# Fitting a nanobody to a Trm112p-like protein

How does a binder cover a short, partly hydrophobic helix while accommodating the polar and charged groups around it? That is the problem posed by this site on a Trm112p-like protein from Nitrososphaerota. Every statement about binding here derives from predicted structures, with nothing measured.

The target, possibly one domain of the protein: MNKTMIDILACPIDKNHPLELFEIKEKENVVSEGALFCPKCSRFYPIIEEIPIMLPDELRDKKQEIQFLENFKDKLPEKIITKANPWHL

The starting nanobody: EVQLVESGGRLVRTGGSLRLSCAASGFLFDNSIVGWFRQAPGKEREVVAAIFWDGSGSWHADFVKGRFTISRDNAKNTVYLQMNSLKPEDTAVYYCAAVDFDERGLPSQYWGQGTQVTVSS

This is the structural model for those sequences.
């Protein structure tokens, strides 16, 4: 997703804005891998292949997202890796 | 396919008011977000305000808070930006933009072509 467009996103659960952006990989102003974090509810939303996974908890894939957290534990803050909702390491 | 068309930009004096319109053609889901951005010459594009298509929430950038109000009329597929107490620093091209999430939660992004707002002293 284009970094400029990320500025209009809000938490799909509590409508909080702004979300905190953590970039892992970027190409030409597009975040290809990263995370969005809602400081109000402490939810994270992975950005995978340029797509932010902005879904309710029941539609999210826990196994894939735990693997995401393991893959990037050295590149994301502890509030995401070990303390975020809906799950963490 | 969604298209966004801005209108209403013009020359206005300091302290004046102006309402911008953004007409959407095509379908927007209830969880879609529509916003206004602006870009002044030599500056980066910045968010001004945004609103959920279902009306469940809206927000405004701090630099326009109390002066600008975003609103919507889904019967007309239109989002508005009411701009009051205009200042010369509000001079910019104003862009309508949307993120439309489908039934599966997958996003699509849309931009309008922009409308020029000029605030004279």

Numbering runs sequentially along each chain and follows no antibody scheme. Replacements are always in the binder, and each variant is compared with its parent, the best design so far.

## A98Y

Ala98 in CDR3 grazes the target's Met5 and Ile8. What does tyrosine do here?

It is predicted to weaken binding. Tyr98 only brushes Met5, while other binder residues lose contacts with target Met1 and Thr4, suggesting that the ring disturbs nearby packing.

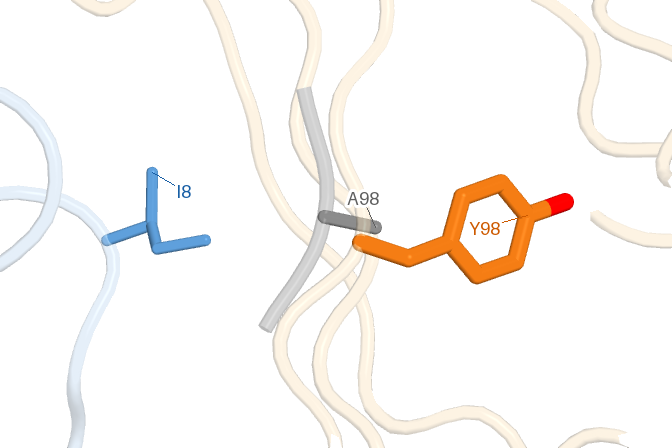
A98Y beside Ile8, with the old side chain gray, the new one orange and target residues blue. In every panel, a dashed line is a polar contact in that particular model; a bond that most other predictions lack is treated as absent in the text.

## S56W and A97I

Ser56 in CDR2 skims target Lys15, and Ala97 in CDR3 rests against target Met5. How do larger side chains fare?

The variant ranks far worse. No reliable complex emerges; crowding is plausible, but either replacement could be responsible.

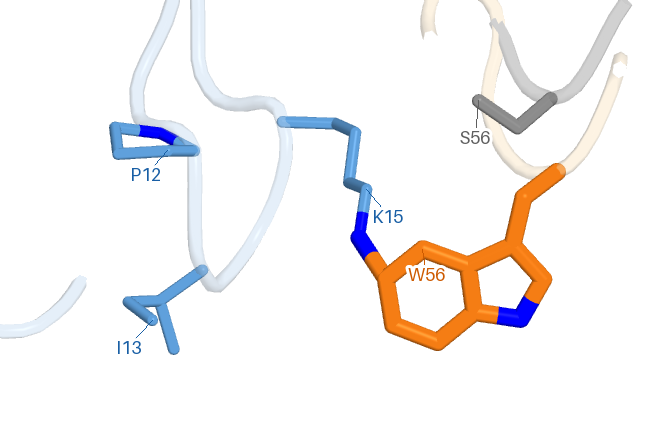
S56W near target Pro12, Ile13 and Lys15.

## I33G, F101V and Y110A

Ile33 in CDR1 meets target Ile8 and Leu9. In CDR3, Phe101 covers target Leu9 and Met54, and Tyr110 grazes Met5. What if all three shrink?

Affinity is expected to fall sharply. The binder cannot be placed with confidence, perhaps because it loses hydrophobic cover around Leu9.

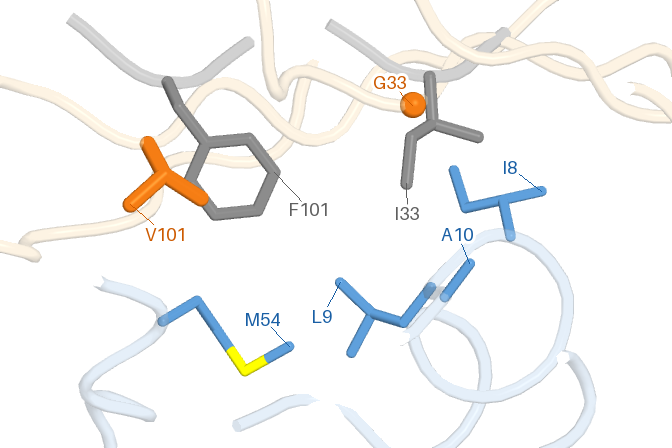
I33G and F101V with target Ile8, Leu9, Ala10 and Met54.

## Y110Q

Tyr110 makes only glancing contact with target Met5. Does a change to glutamine matter?

This variant outperforms in silico and becomes the parent. Gln110 remains peripheral, but the binder's framework Phe37 now reaches Met5, so the benefit may be indirect.

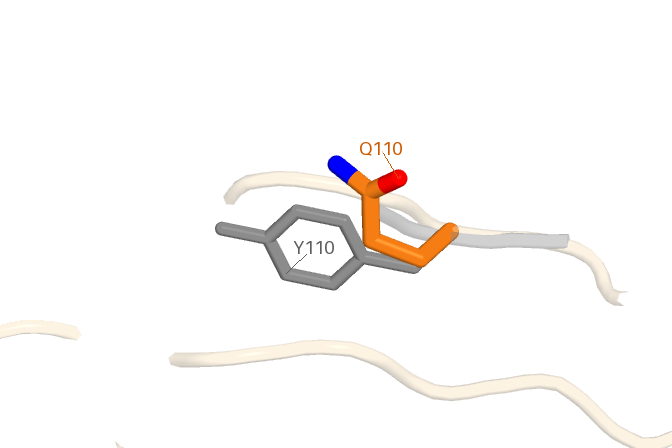
Y110Q, with no target residue close enough to draw.

## I33M, A50V and Q109E

Ile33 lies against target Ile8 and Leu9, Ala50 in CDR2 against Ile8, and Gln109 in CDR3 against Met1 and Met5. What follows from replacing them together?

The combination is expected to enhance affinity and is carried forward. In a shifted pose, Met33 contacts target Leu9 and Ala10, Val50 spans Ile8 and His17, and Glu109 hydrogen-bonds to Thr4 while keeping Met5. The new bond may help, though no replacement can be credited separately.

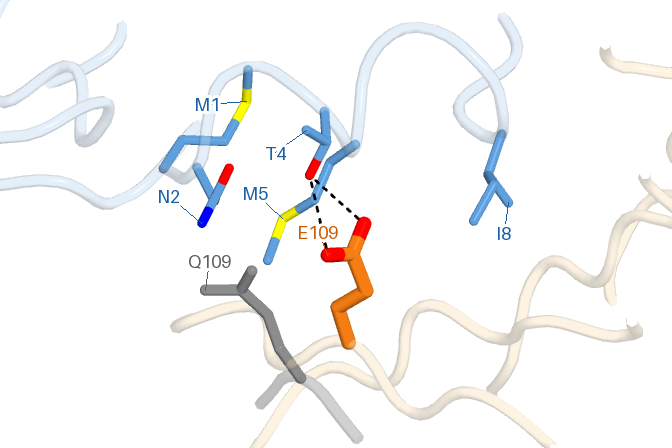
Q109E among target Met1, Asn2, Thr4, Met5 and Ile8.

## S56T, R104K and E109A

Ser56 and CDR3's Arg104 lightly touch target Lys15 and Ile51 respectively, while Glu109 engages Thr4 and Met5. What do two conservative replacements and a truncation produce?

They are predicted to be strongly deleterious, leaving no dependable pose. Alanine cannot make glutamate's hydrogen bond, a plausible cause that this variant does not isolate.

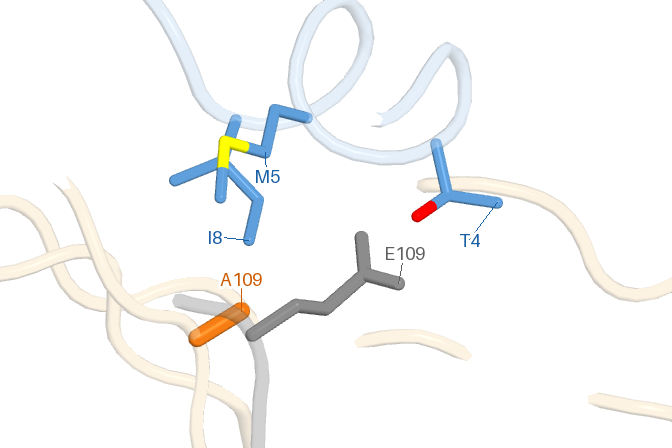
E109A beside target Thr4, Met5 and Ile8.

## G35A, F52W and R104S

Gly35 in CDR1 grazes target Ile8, Phe52 in CDR2 leans on Pro12 and Lys15, and Arg104 skims Ile51. What if the first two grow and the third shrinks?

The variant underperforms in silico. Ala35 meets Ile8 and Trp52 spreads across target Ala10, Cys11, Pro12 and Lys15, but binder Val50 loses Ile8 and Ser104 has no stable contact. Added bulk may displace existing packing.

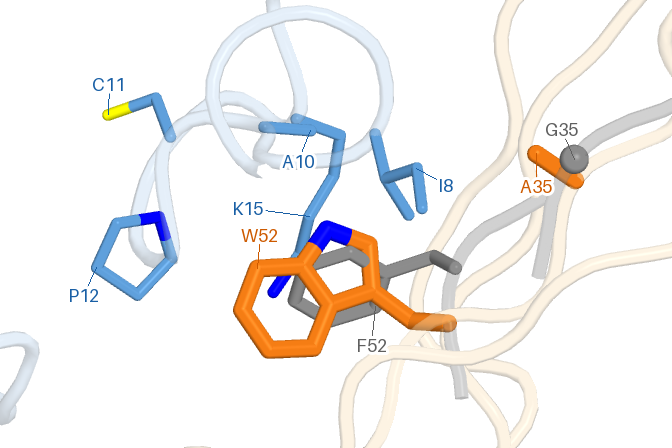
F52W and G35A with target Ile8, Ala10, Cys11, Pro12 and Lys15.

## V99I

Val99 in CDR3 sits among target Met5, Ile8 and Leu9. What is one more carbon worth?

The replacement is predicted to be neutral, and the parent stays. Ile99 touches the same residues while contacts elsewhere rearrange, so either branched side chain seems to fit.

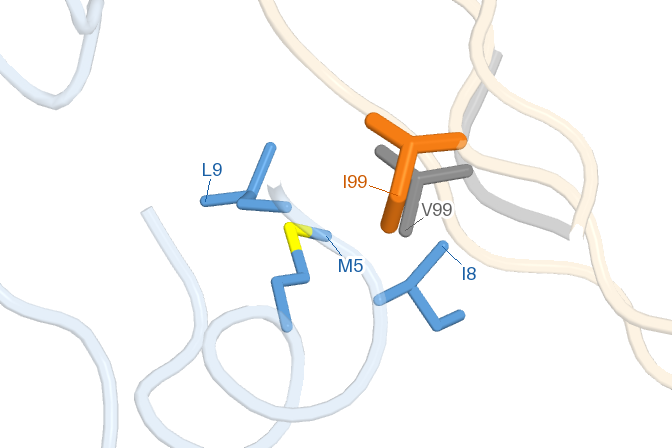
V99I against target Met5, Ile8 and Leu9.

## F52T and E109R

Phe52 contacts target Pro12 and Lys15, and Glu109 contacts Thr4 and Met5. How does removing the ring and reversing the charge play out?

Binding is predicted to weaken greatly, and the model finds no convincing arrangement. Lost aromatic packing, a long cation at 109, or both could explain it.

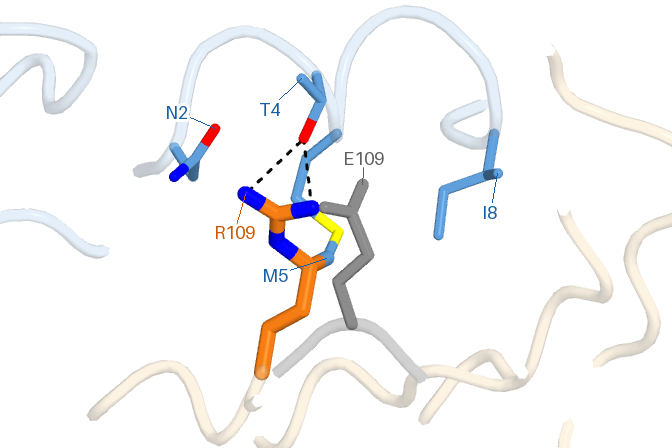
E109R near target Asn2, Thr4, Met5 and Ile8.

## L106F and P107N

In CDR3, Leu106 rests on target Glu50 and Ile51, and Pro107 on target Met1, Met5 and Pro52. How do phenylalanine and asparagine compare?

The pair ranks worse. Phe106 moves onto Met5 and Pro52, while Asn107 makes no lasting contact. Giving up proline may cost both nonpolar surface and loop rigidity.

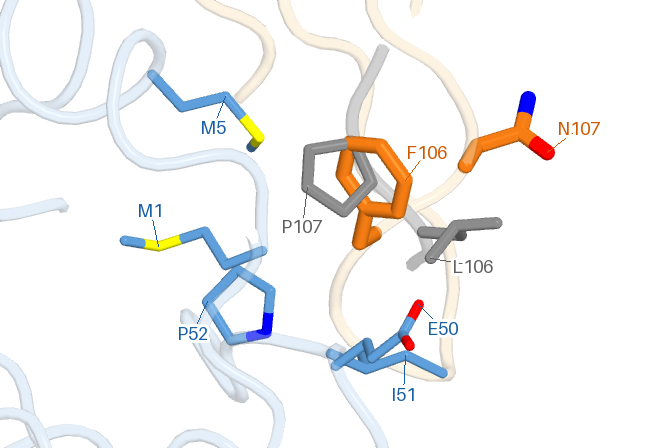
L106F and P107N with target Met1, Met5, Glu50, Ile51 and Pro52.

## V50A and Q110Y

Val50 touches target Ile8 and His17, whereas Gln110 now has no consistent partner. What happens when both return to their starting identities?

The change is predicted to strengthen binding, giving a new parent. Ala50 keeps Ile8 and Tyr110 grazes target Met5. Binder Met33 gains Ile8, and Phe37 regains Thr4 and Met5. Alanine may let the helix settle better, but the replacements are not separated, and the earlier advantage of Gln110 may depend on its surroundings.

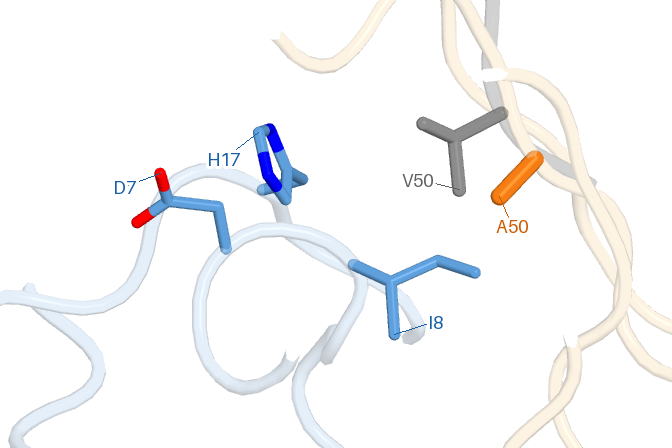
V50A beside target Asp7, Ile8 and His17.

## F52Y, V99I and E109D

In this parent, Phe52 meets target Ala10 and Lys15, and Val99 meets Met1, Met5 and Leu9. Glu109 touches both methionines and hydrogen-bonds to the target's Asn2 backbone. How do close chemical relatives perform?

They underperform badly in silico. Tyr52 bonds to the backbone of target Ala10 and Cys11, and Ile99 keeps valine's partners, but Asp109 retains only Met5. Aspartate may be too short to reach Asn2.

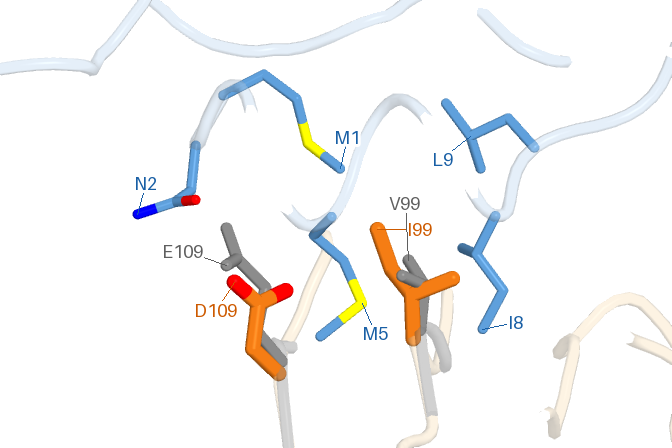
V99I and E109D with target Met1, Asn2, Met5, Ile8 and Leu9.

## W59L, V99P and Y110N

Trp59 in CDR2 lies against target Ile8 and His17 and hydrogen-bonds to the Ile8 backbone. Val99 contacts Met1, Met5 and Leu9, and Tyr110 skims Met5. What comes of replacing all three?

A large reduction in affinity is expected. Leu59 keeps only His17, Pro99 meets Ile8 and Leu9 but neither methionine, and Asn110 disengages. A new salt bridge from binder Asp54 to target Lys15 apparently cannot offset the poorer hold on the helix.

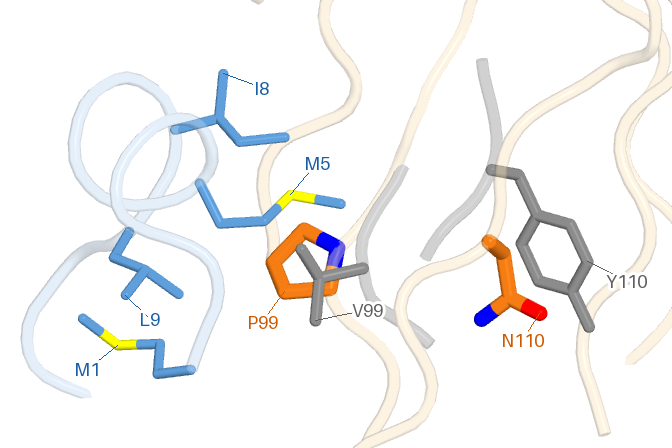
V99P and Y110N with target Met1, Met5, Ile8 and Leu9.

## F52Y and E109D

Phe52 covers target Ala10 and Lys15, and Glu109 reaches Met1, Asn2 and Met5. How do these replacements behave with binder Val99 intact?

The variant ranks far worse, so the penalty does not require V99I. Tyr52 bonds to the Ala10 backbone, while Asp109 again loses Met1 and Asn2. Either the shorter acid or the added hydroxyl could be at fault.

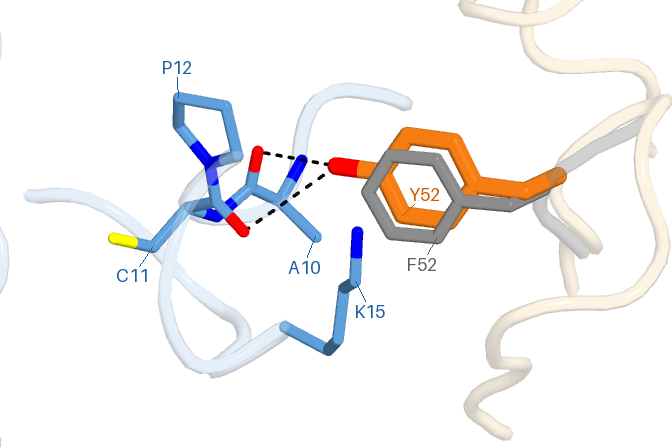
F52Y beside target Ala10, Cys11, Pro12 and Lys15.

## F52Y, F101Y and E109Q

Phe52 touches target Ala10 and Lys15, Phe101 covers target Leu9, Pro52 and Met54, and Glu109 bonds to Asn2. What do two hydroxyls and an amide change?

Together they are predicted to be highly deleterious. The pose shifts, with Tyr52 bonding to the Lys15 backbone and Gln109 to target Thr4. Tyr101 merely brushes Leu9 and Ala10, suggesting that its hydroxyl suits the nonpolar patch poorly.

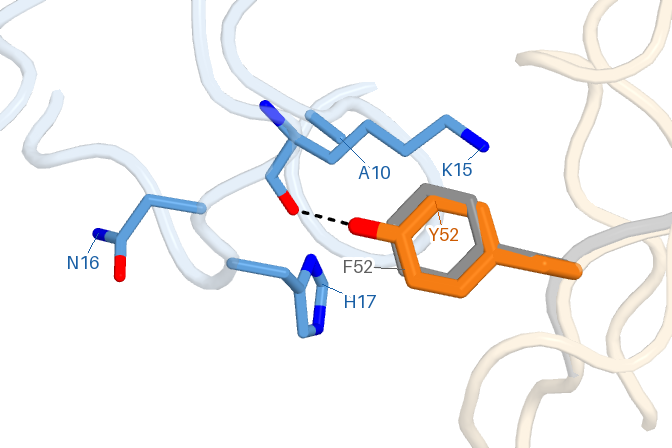
F52Y with target Ala10, Lys15, Asn16 and His17, the old binder overlaid on the new pose.

## E109Q

Glu109 lies along target Met1 and Met5 and bonds to the Asn2 backbone. What does glutamine do on its own?

It is expected to reduce affinity. Gln109 keeps both methionines but loses the hydrogen bond. Since the two side chains are similar in size, the carboxylate probably matters as a better acceptor for a backbone NH.

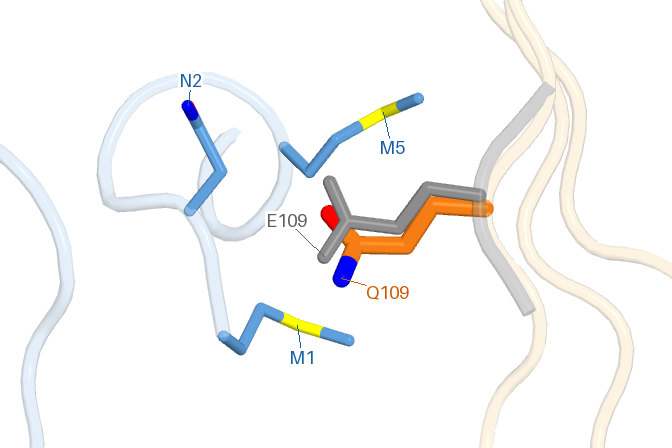
E109Q beside target Met1, Asn2 and Met5.

## W59L, G105L and Y110V

Trp59 holds target Ile8 and His17. In CDR3, Gly105 grazes target Ile51 and Leu55, and Tyr110 grazes Met5. What if all become aliphatic?

The result ranks far worse than the parent. In a shifted pose, Leu59 retains only His17, Leu105 hardly reaches Leu55, and Val110 has no steady partner. Losing tryptophan's grip on Ile8 is a likely contributor.

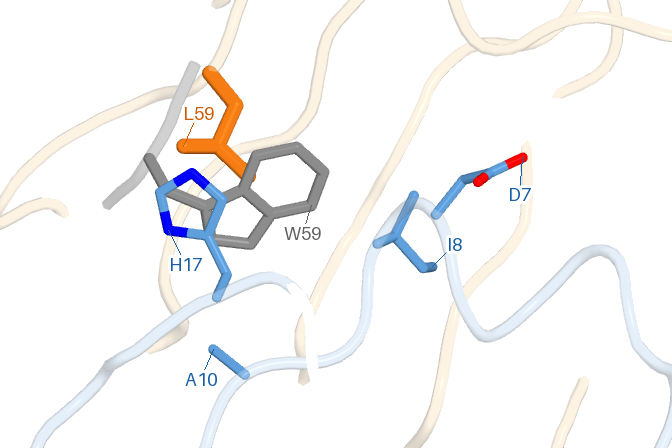
W59L near target Asp7, Ile8, Ala10 and His17.

## G35L, A98I and V99M

Gly35 and Ala98 lightly touch target Ile8 and Met5 respectively, while Val99 contacts Met1, Met5 and Leu9. How does the interface respond to more bulk?

The replacements are predicted to weaken binding severely. No trustworthy pose results, possibly because they overfill the space against the helix.

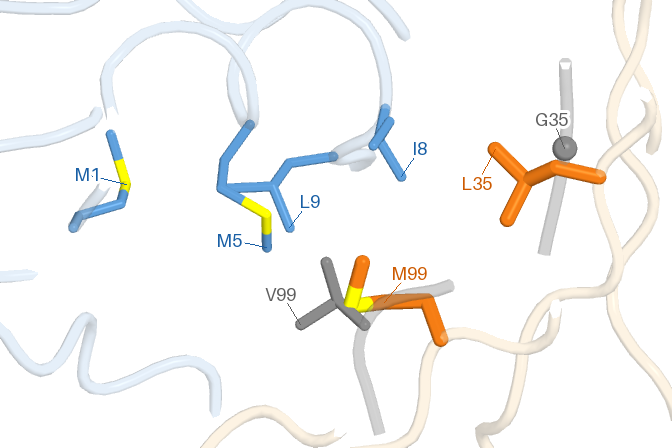
V99M and G35L with target Met1, Met5, Ile8 and Leu9.

## W59S and L106I

Trp59 engages target Ile8 and His17, while Leu106 now just skims Ile51. What is the effect of serine and isoleucine?

This variant underperforms by a wide margin in silico. Ser59 hydrogen-bonds to His17 but abandons Ile8, and Ile106 stays marginal. The missing indole is the likelier cause, though it is never removed alone.

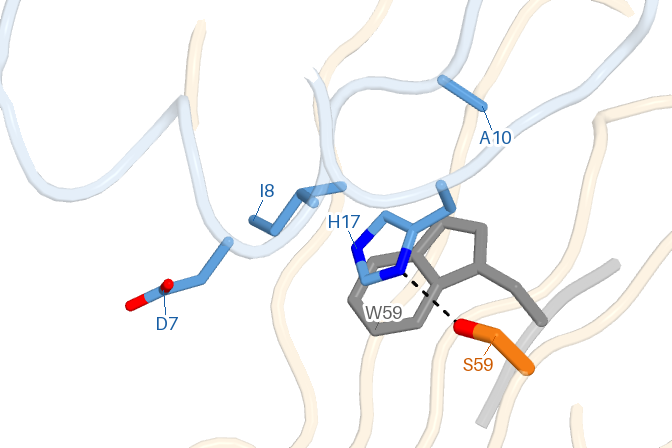
W59S near target Asp7, Ile8, Ala10 and His17.

## What this target wants

The best design comes from the V50A and Q110Y variant. It ranks far better than the start, from which it differs only by I33M and Q109E, and its interface is confidently predicted.

Its sequence: EVQLVESGGRLVRTGGSLRLSCAASGFLFDNSMVGWFRQAPGKEREVVAAIFWDGSGSWHADFVKGRFTISRDNAKNTVYLQMNSLKPEDTAVYYCAAVDFDERGLPSEYWGQGTQVTVSS

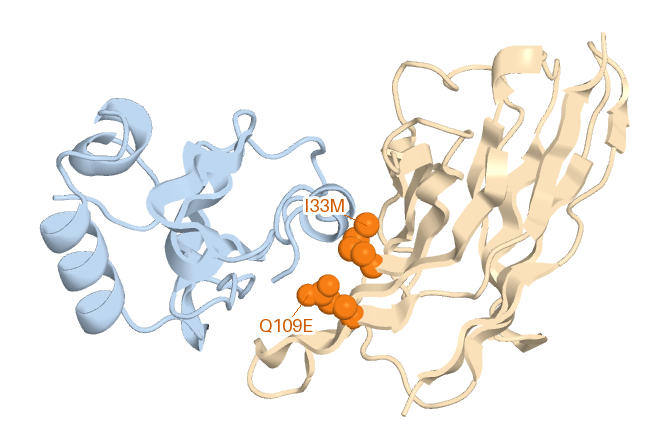
The final complex, with the target pale blue, the binder pale orange and side chains that differ from the start as orange spheres.

The predictions favor a fitted hydrophobic surface around the target's Met5, Ile8 and Leu9. The binder supplies it through Met33, Phe37, Val47, Val99 and Trp111, with small residues at 35, 50, 97 and 98. Isoleucine appears tolerated at 99, and Met33 is never tested alone.

Around that core, they favor binder Trp59 on target Ile8 and His17, Phe52 on Ala10 and Lys15, Phe101 on the patch of Leu9, Pro52 and Met54, and Pro107 on Ile51, although this evidence comes from combined replacements. The clearest polar preference is glutamate at binder position 109, whose length and charge seem suited to the target's N-terminal backbone.

The predictions argue against crowding the helix, stripping away the contacting aromatic rings, and shortening or neutralizing Glu109. Extra hydrogen bonds or salt bridges at the rim do not rescue the modelled binding of variants that give up these features.